The target is a bacterial FeoA domain protein, from a family of small proteins associated with ferrous iron uptake.

Target sequence: MVPLTLIKPNRRCKVRASRGRHRHRNEALGFVPGEVLTIIQSDQGNLIVSLKDSRYALNKDQANSILVEDFDEHA

Starting nanobody: QVQLVESGGGSVQAGGSLRLSCAASGNTSSILSMGWFRQAPGKEREGVAALVRGFGITYYADSVKGRFTVSLDNAKNTVYLQMNSLKPEDTALYYCAALDNVVPIEDIREEDFDYWGQGTQVTVSA

Here is the predicted structure of the unmutated complex.
Amino acid sequence: MVPLTLIKPNRRCKVRASRGRHRHRNEALGFVPGEVLTIIQSDQGNLIVSLKDSRYALNKDQANSILVEDFDEHA
Amino acid sequence: QVQLVESGGGSVQAGGSLRLSCAASGNTSSILSMGWFRQAPGKEREGVAALVRGFGITYYADSVKGRFTVSLDNAKNTVYLQMNSLKPEDTALYYCAALDNVVPIEDIREEDFDYWGQGTQVTVSA
């Protein structure tokens, strides 16, 4: 599993864990193990992602705190 | 840590314009969203306008749409609020706020913002 920042746009990935000071915020918004997200855009390390048909903006530090499996990379 | 310093407040007659500035300093590379809130006497603080850096996404309260414009100068780490066609109802203490956390794009809320300025008074006389 890898930090979300390593996933390329338009790829599906599955949340495996959240770590650090953002963990509780991430989990409250639905970034919990097993959830599937898609990276919509990236700009200078910041991301827009789609999770459960909602869009979220993440800074680089936040995105690094979310550990995922790259679903499309293995498909 | 992020520090926010507001300027540009003052008194103006109804129909006038003001431009607020909020300069961010400190660990600014992590800031994802910046915006403006206001609190009128006897009222709860409310969101006025906000933007998400780098994506062209903005939010405006219905009461200010078409009159206020939020913008960002990334090189200066400064967010602006251009306030046109001011009304007495716009009288409030205006706060700059910043967020370095995850932001639900369609639901930007006061409790999500971590850093706050001291506020700058805007007074609009009839």

The site in question includes strand residues within Q41–I48 and S54–L58, helix residues H22, R25, L29, D61 and Q62, and loop residues R21 and N59. Numbering runs straight along each chain, with no antibody scheme applied. All the structures and changes in binding here are computed, not measured.

## Variant 1: F55N

After F55N in CDR2, the binder is predicted to hold the target more loosely than the starting design does. This trades an aromatic ring for a small polar amide. Neither version settles into a reliable pose, so contacts can't explain the drop. We keep the starting design.

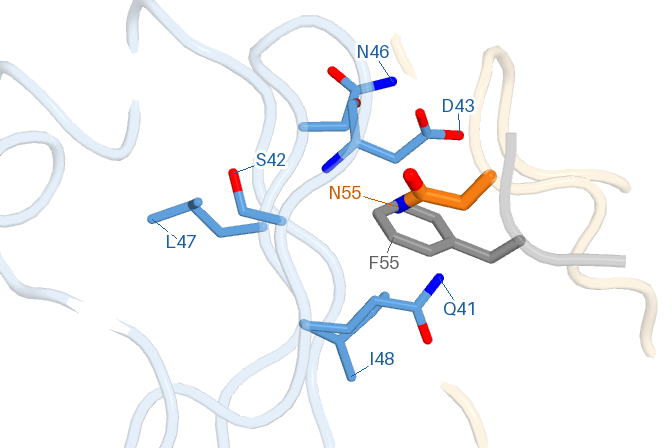
F55N near target Q41–D43 and N46–I48, with the old side chain gray, the new one orange and target residues blue. In every panel, a dashed line is a polar contact in that particular model; the text counts only contacts that most of the models share.

## Variant 2: F55D

With F55D in place, predicted binding falls. The pose is still uncertain, but two small polar replacements have now lost to phenylalanine, which hints that this position prefers something large or hydrophobic. F55 stays.

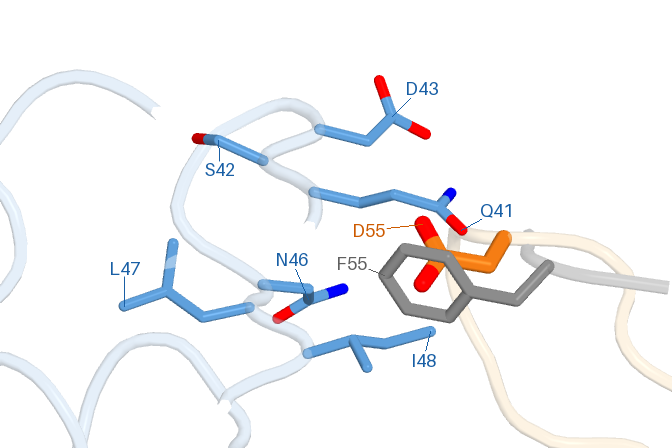
F55D near target Q41–D43 and N46–I48.

## Variant 3: F55H, D100S, V102Y, V103L

If you combine F55H in CDR2 with D100S, V102Y and V103L in CDR3, predicted binding goes down. With four simultaneous changes and no dependable pose, you can't blame any one of them. All four are dropped.

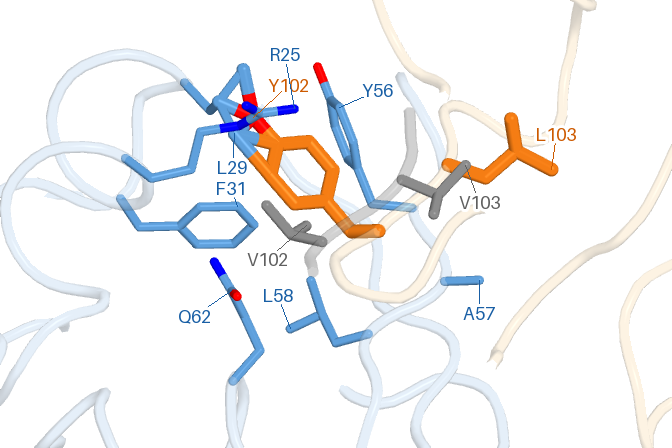
V102Y and V103L near target R25, L29, F31, Y56–L58 and Q62.

## Variant 4: N101F

The binder with N101F in CDR3 is predicted to roughly match the starting design. Adding a ring doesn't resolve how the nanobody sits on the target, so there are no contacts to interpret. The mutation isn't kept.

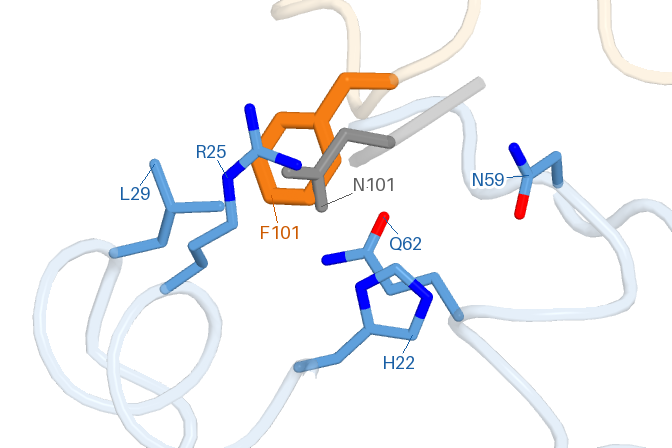
N101F near target H22, R25, L29, N59 and Q62.

## Variant 5: P104G

Following P104G in CDR3, predicted binding is essentially unaltered. Glycine allows much more backbone freedom than proline, but the pose remains unresolved and we stay with the starting design.

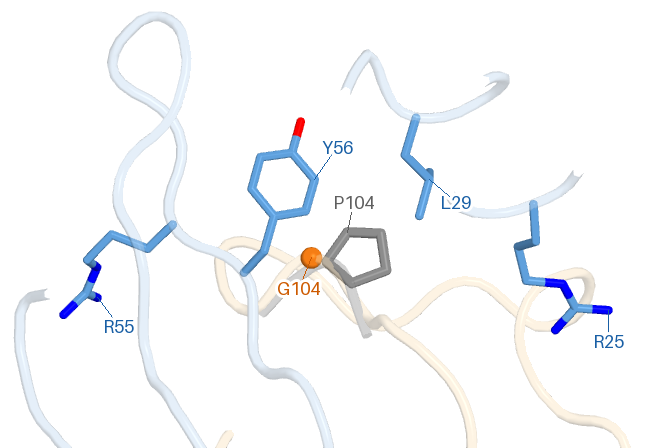
P104G near target R25, L29, R55 and Y56.

## Variant 6: V52I

After V52I in CDR2, the binder is predicted to grip the target more tightly than the starting design does. A credible pose now appears, with I52 resting against target A57. Isoleucine is one carbon larger than valine and plausibly fills the space beside that small hydrophobic side chain better. This becomes the best design so far.

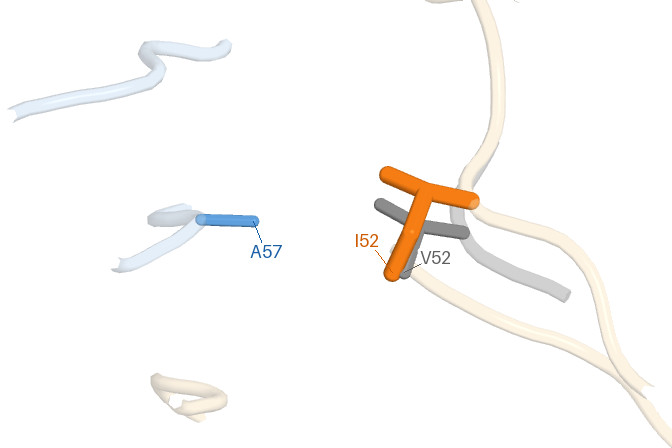
V52I beside target A57.

## Variant 7: I105E

With I105E in CDR3, predicted binding falls. I105 lies against target R55, Y56 and A57 and makes a backbone-to-backbone hydrogen bond with R55. You might expect glutamate to pair with that arginine, but the model loses its defined pose altogether. Hydrophobic contact along the strand seems to matter more, and I105 stays.

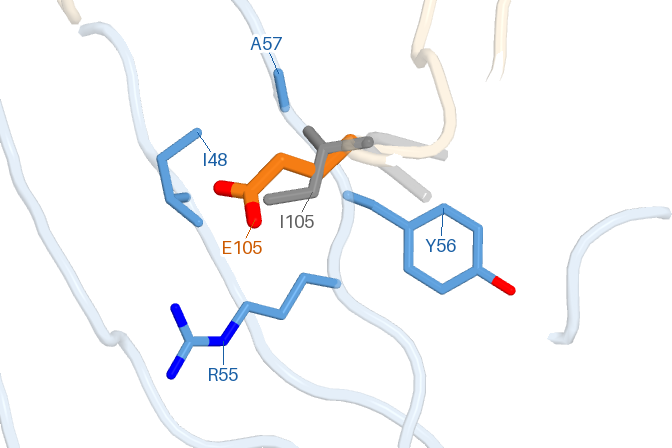
I105E near target I48 and R55–A57.

## Variant 8: V103I

If you make V103I in CDR3, predicted binding stays put. The backbone hydrogen bond to target A57 survives. Packing against A57 is lost, while binder I105 picks up target I48, so the changes may cancel. V103 is retained.

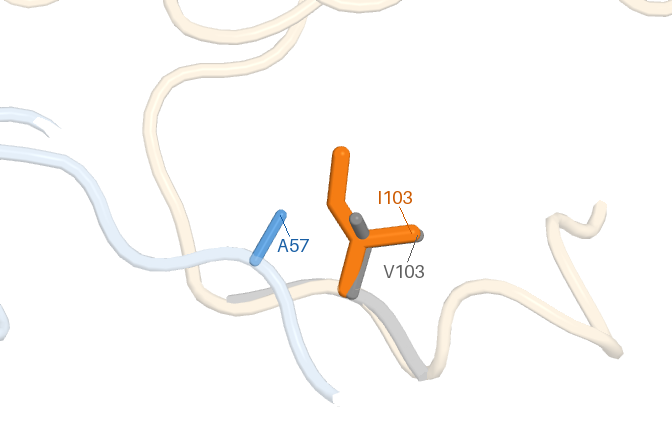
V103I beside target A57.

## Variant 9: P104E

The binder with P104E is predicted to outbind the best design so far. Proline only leans on target Y56, whereas glutamate keeps that contact and also reaches target S54, hydrogen bonding to it. Binder I105 gains target I48, although binder residues 100–102 lose their backbone hydrogen bonds to target Q62.

Since glycine made no difference earlier, the benefit probably comes from the glutamate side chain, though that earlier comparison lacked a settled pose. P104E is carried forward with V52I.

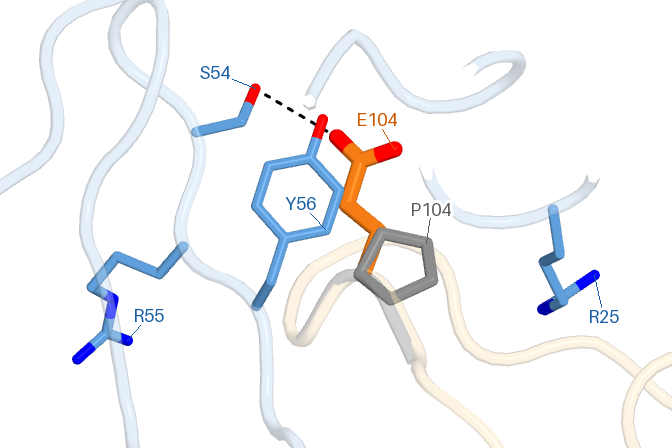
P104E near target R25 and S54–Y56.

## Variant 10: N101F

Following N101F on this updated background, predicted binding is reduced. N101 touches target R25 and hydrogen bonds to target Q62. The ring spreads across target H22, R25, L29 and Q62 but can't make that side-chain bond.

The neighbors also rearrange around target R25: binder V102 loses its packing and backbone bond there, and the salt bridge passes from binder D112 to D114. In this setting, the added surface apparently doesn't cover those losses. The mutation is set aside.

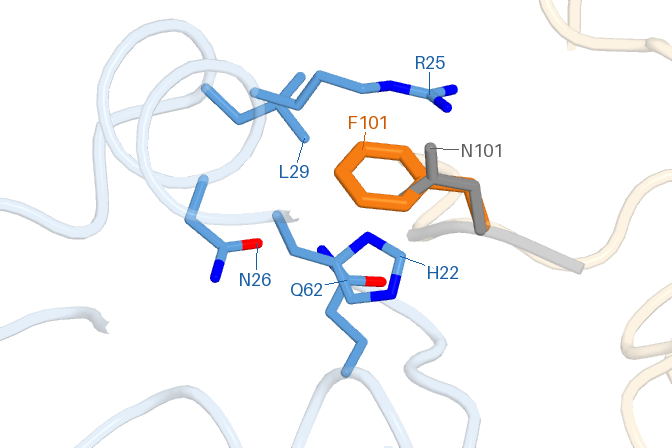
N101F near target H22, R25, N26, L29 and Q62.

## Variant 11: L99A, D100E, N101F, F113Y

After L99A, D100E, N101F and F113Y, all in CDR3, the binder is predicted to hold on far more tightly than the best design so far. F101 now sits against target R21, H22 and Q62, and its backbone bonds to that of target N59. E100 keeps the backbone bond to N59 that D100 had. Position 99 makes no lasting contact either way, and Y113 only grazes target R25.

Elsewhere, binder I57 gains target I48, and the backbones of binder E111 and D112 bond to target R25. Binder S30 and L32 let go of target N59, and binder V102 of target Y56.

N101F alone didn't help, so the other mutations may let the loop seat the ring differently, but none can take individual credit. All four are carried forward.

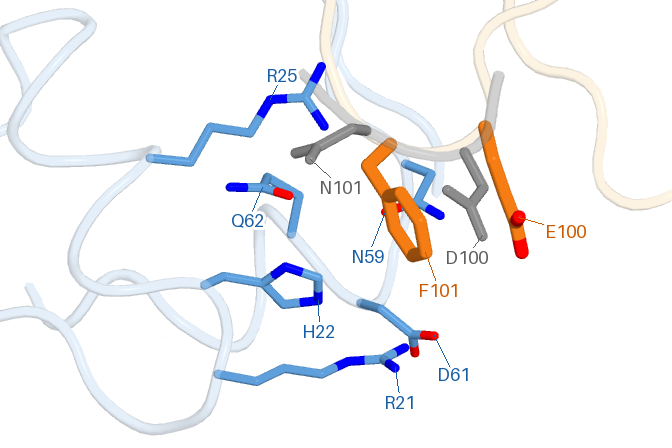
N101F and D100E near target R21, H22, R25, N59, D61 and Q62.

## Variant 12: F101I

With F101I in place, predicted binding falls sharply. Isoleucine keeps target H22, Q62 and the backbone bond to N59, but touches R25 instead of R21. Binder L32 also loses target N46. Gains elsewhere, including a salt bridge from binder E106 to target R55, don't make up for it.

In this version of the loop, a flat ring probably suits the target's arginine and histidine better than a branched aliphatic group does. F101 stays.

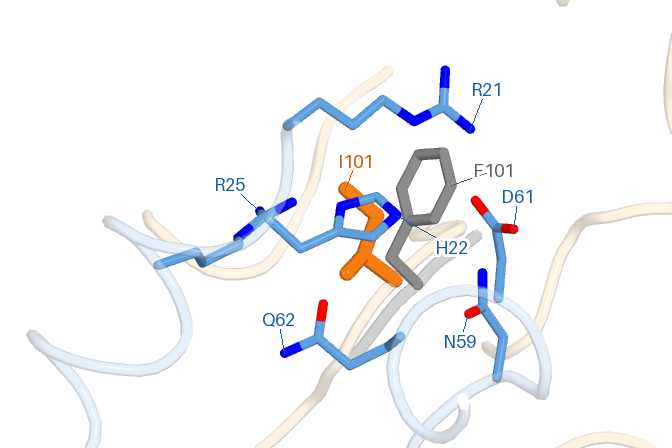
F101I near target R21, H22, R25, N59, D61 and Q62.

## Variant 13: E100S

If you make E100S, predicted binding goes down. Serine preserves the backbone bond to target N59, so the direct contact doesn't explain it. Binder F101 slips off target Q62, suggesting that E100 helps position its neighbor. The salt bridge from binder E106 to target R55 appears again, but we keep E100.

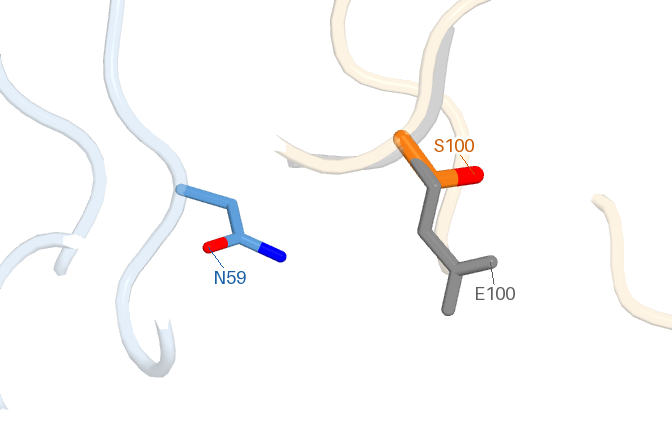
E100S beside target N59.

## Variant 14: D112I

The binder with D112I in CDR3 is predicted to underperform the best design so far. D112 hydrogen bonds to target R25 through its backbone, while isoleucine merely brushes that residue, and binder E111 loses its backbone bond too. Aspartate may favor the right loop shape, and its charge complements arginine. D112 stays.

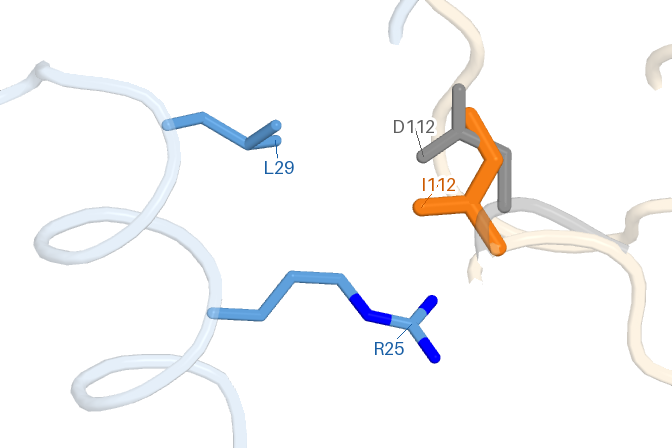
D112I near target R25 and L29.

## Variant 15: I57R, F101I, V102M, E106T

Following I57R in CDR2 plus F101I, V102M and E106T in CDR3, predicted binding is greatly reduced. Binder R57 keeps target I48 and hydrogen bonds to target Q41, but brings a positive charge close to target R55. I101 again misses target R21. M102 reaches target F31 and Y56 but leaves R25, and position 106 hardly meets the target either way. Binder E111 also loses its bond to target R25.

F101I was very costly alone, so we can't tell how much the others add. None is kept.

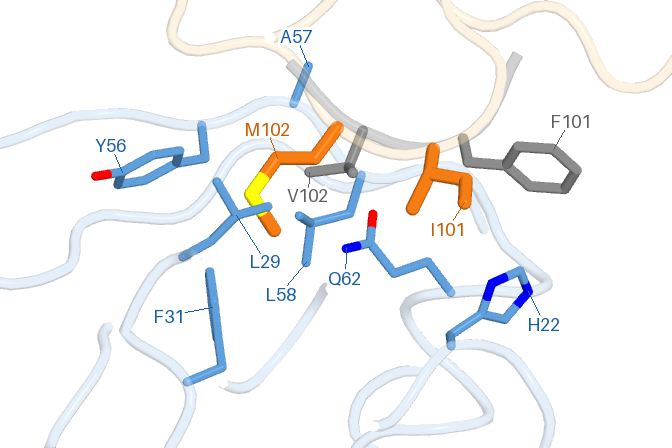
V102M and F101I near target H22, L29, F31, Y56–L58 and Q62.

## Variant 16: V102F

After V102F, the binder is predicted to hold the target more loosely than the best design so far. Valine nestles among target R25, L29, L58 and Q62, with a backbone bond to R25. The ring keeps L29 and L58 and reaches F31 and Y56, but gives up R25 and Q62. Binder D112 loses its bond to target R25 as well.

Extra bulk probably displaces the loop, which would also fit the tyrosine and methionine combinations. V102 stays.

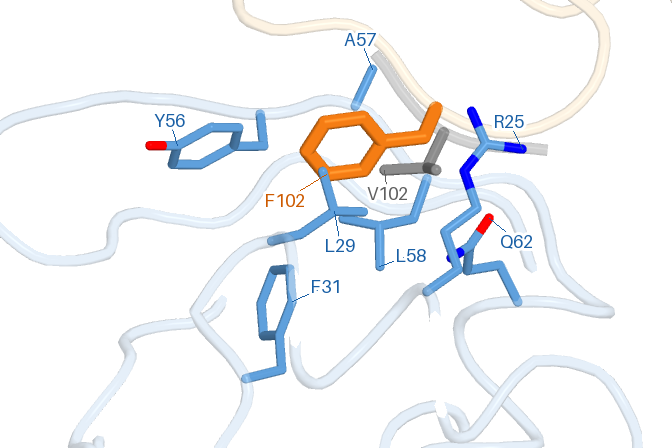
V102F near target R25, L29, F31, Y56–L58 and Q62.

## Variant 17: F55L

With F55L in place, predicted binding falls. F55 covers target Q41, S42, D43, N46, L47 and I48, while leucine reaches only D43 and I48. Taken with the earlier polar replacements, this suggests that the position needs the ring's broad face as well as its hydrophobicity. We keep F55.

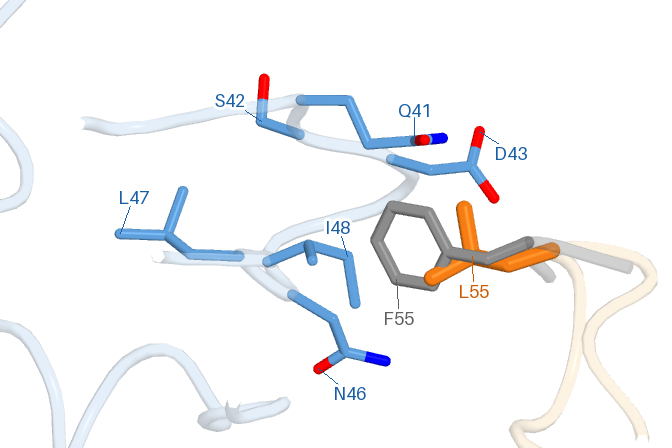
F55L near target Q41–D43 and N46–I48.

## Variant 18: L32F

If you make L32F in CDR1, predicted binding goes down. Leucine fits against target N46, A57 and L58. Phenylalanine exchanges N46 for N59, and binder I105 gains target A57. The ring may fit this space less well, though the contacts don't settle it. L32 stays.

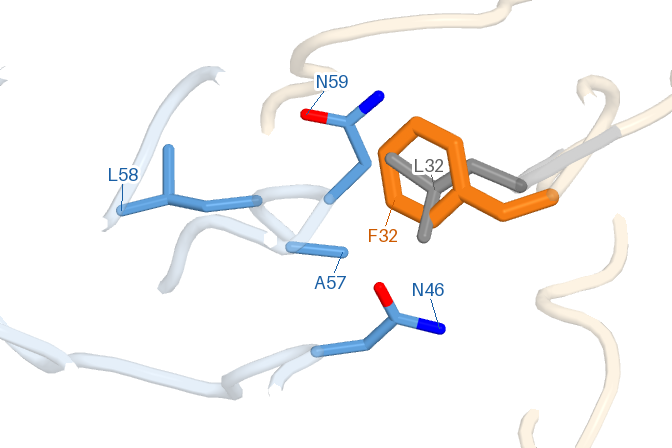
L32F near target N46 and A57–N59.

## What this target wants

The best design overall is variant 11, carrying V52I, L99A, D100E, N101F, P104E and F113Y. It has a confidently modeled interface and is predicted to bind far better than the start.

Final sequence: QVQLVESGGGSVQAGGSLRLSCAASGNTSSILSMGWFRQAPGKEREGVAALIRGFGITYYADSVKGRFTVSLDNAKNTVYLQMNSLKPEDTALYYCAAAEFVVEIEDIREEDYDYWGQGTQVTVSA

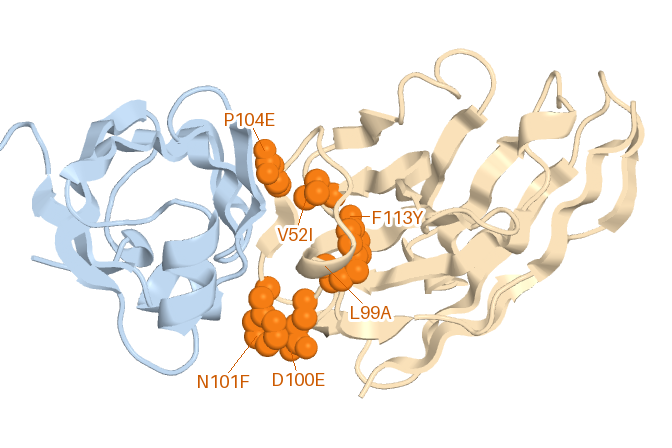
The final complex, with the target pale blue, the binder pale orange and side chains that differ from the start as orange spheres.

The predictions favor a CDR3 that runs along the target's strand, with binder F101, V103 and I105 making backbone bonds to target N59, A57 and R55. They favor binder F55 across the target's Q41–I48 patch, and binder F101 against target R21 and H22, provided the accompanying CDR3 mutations are present.

Between those rings, the preferred binder side chains are aliphatic: leucine at 32, isoleucine at 52 and 105, and a compact valine at 102. Glutamate is favored at 104, where it reaches target S54, and over serine at 100. Target R25 is held by the backbones of binder V102, E111 and D112 and a salt bridge from D114.

On these predictions, avoid shrinking either ring, adding bulk at 32 or 102, putting an acid at 105, or making 112 hydrophobic. Be wary of a new contact that comes at the cost of the hydrogen bonds to target R25.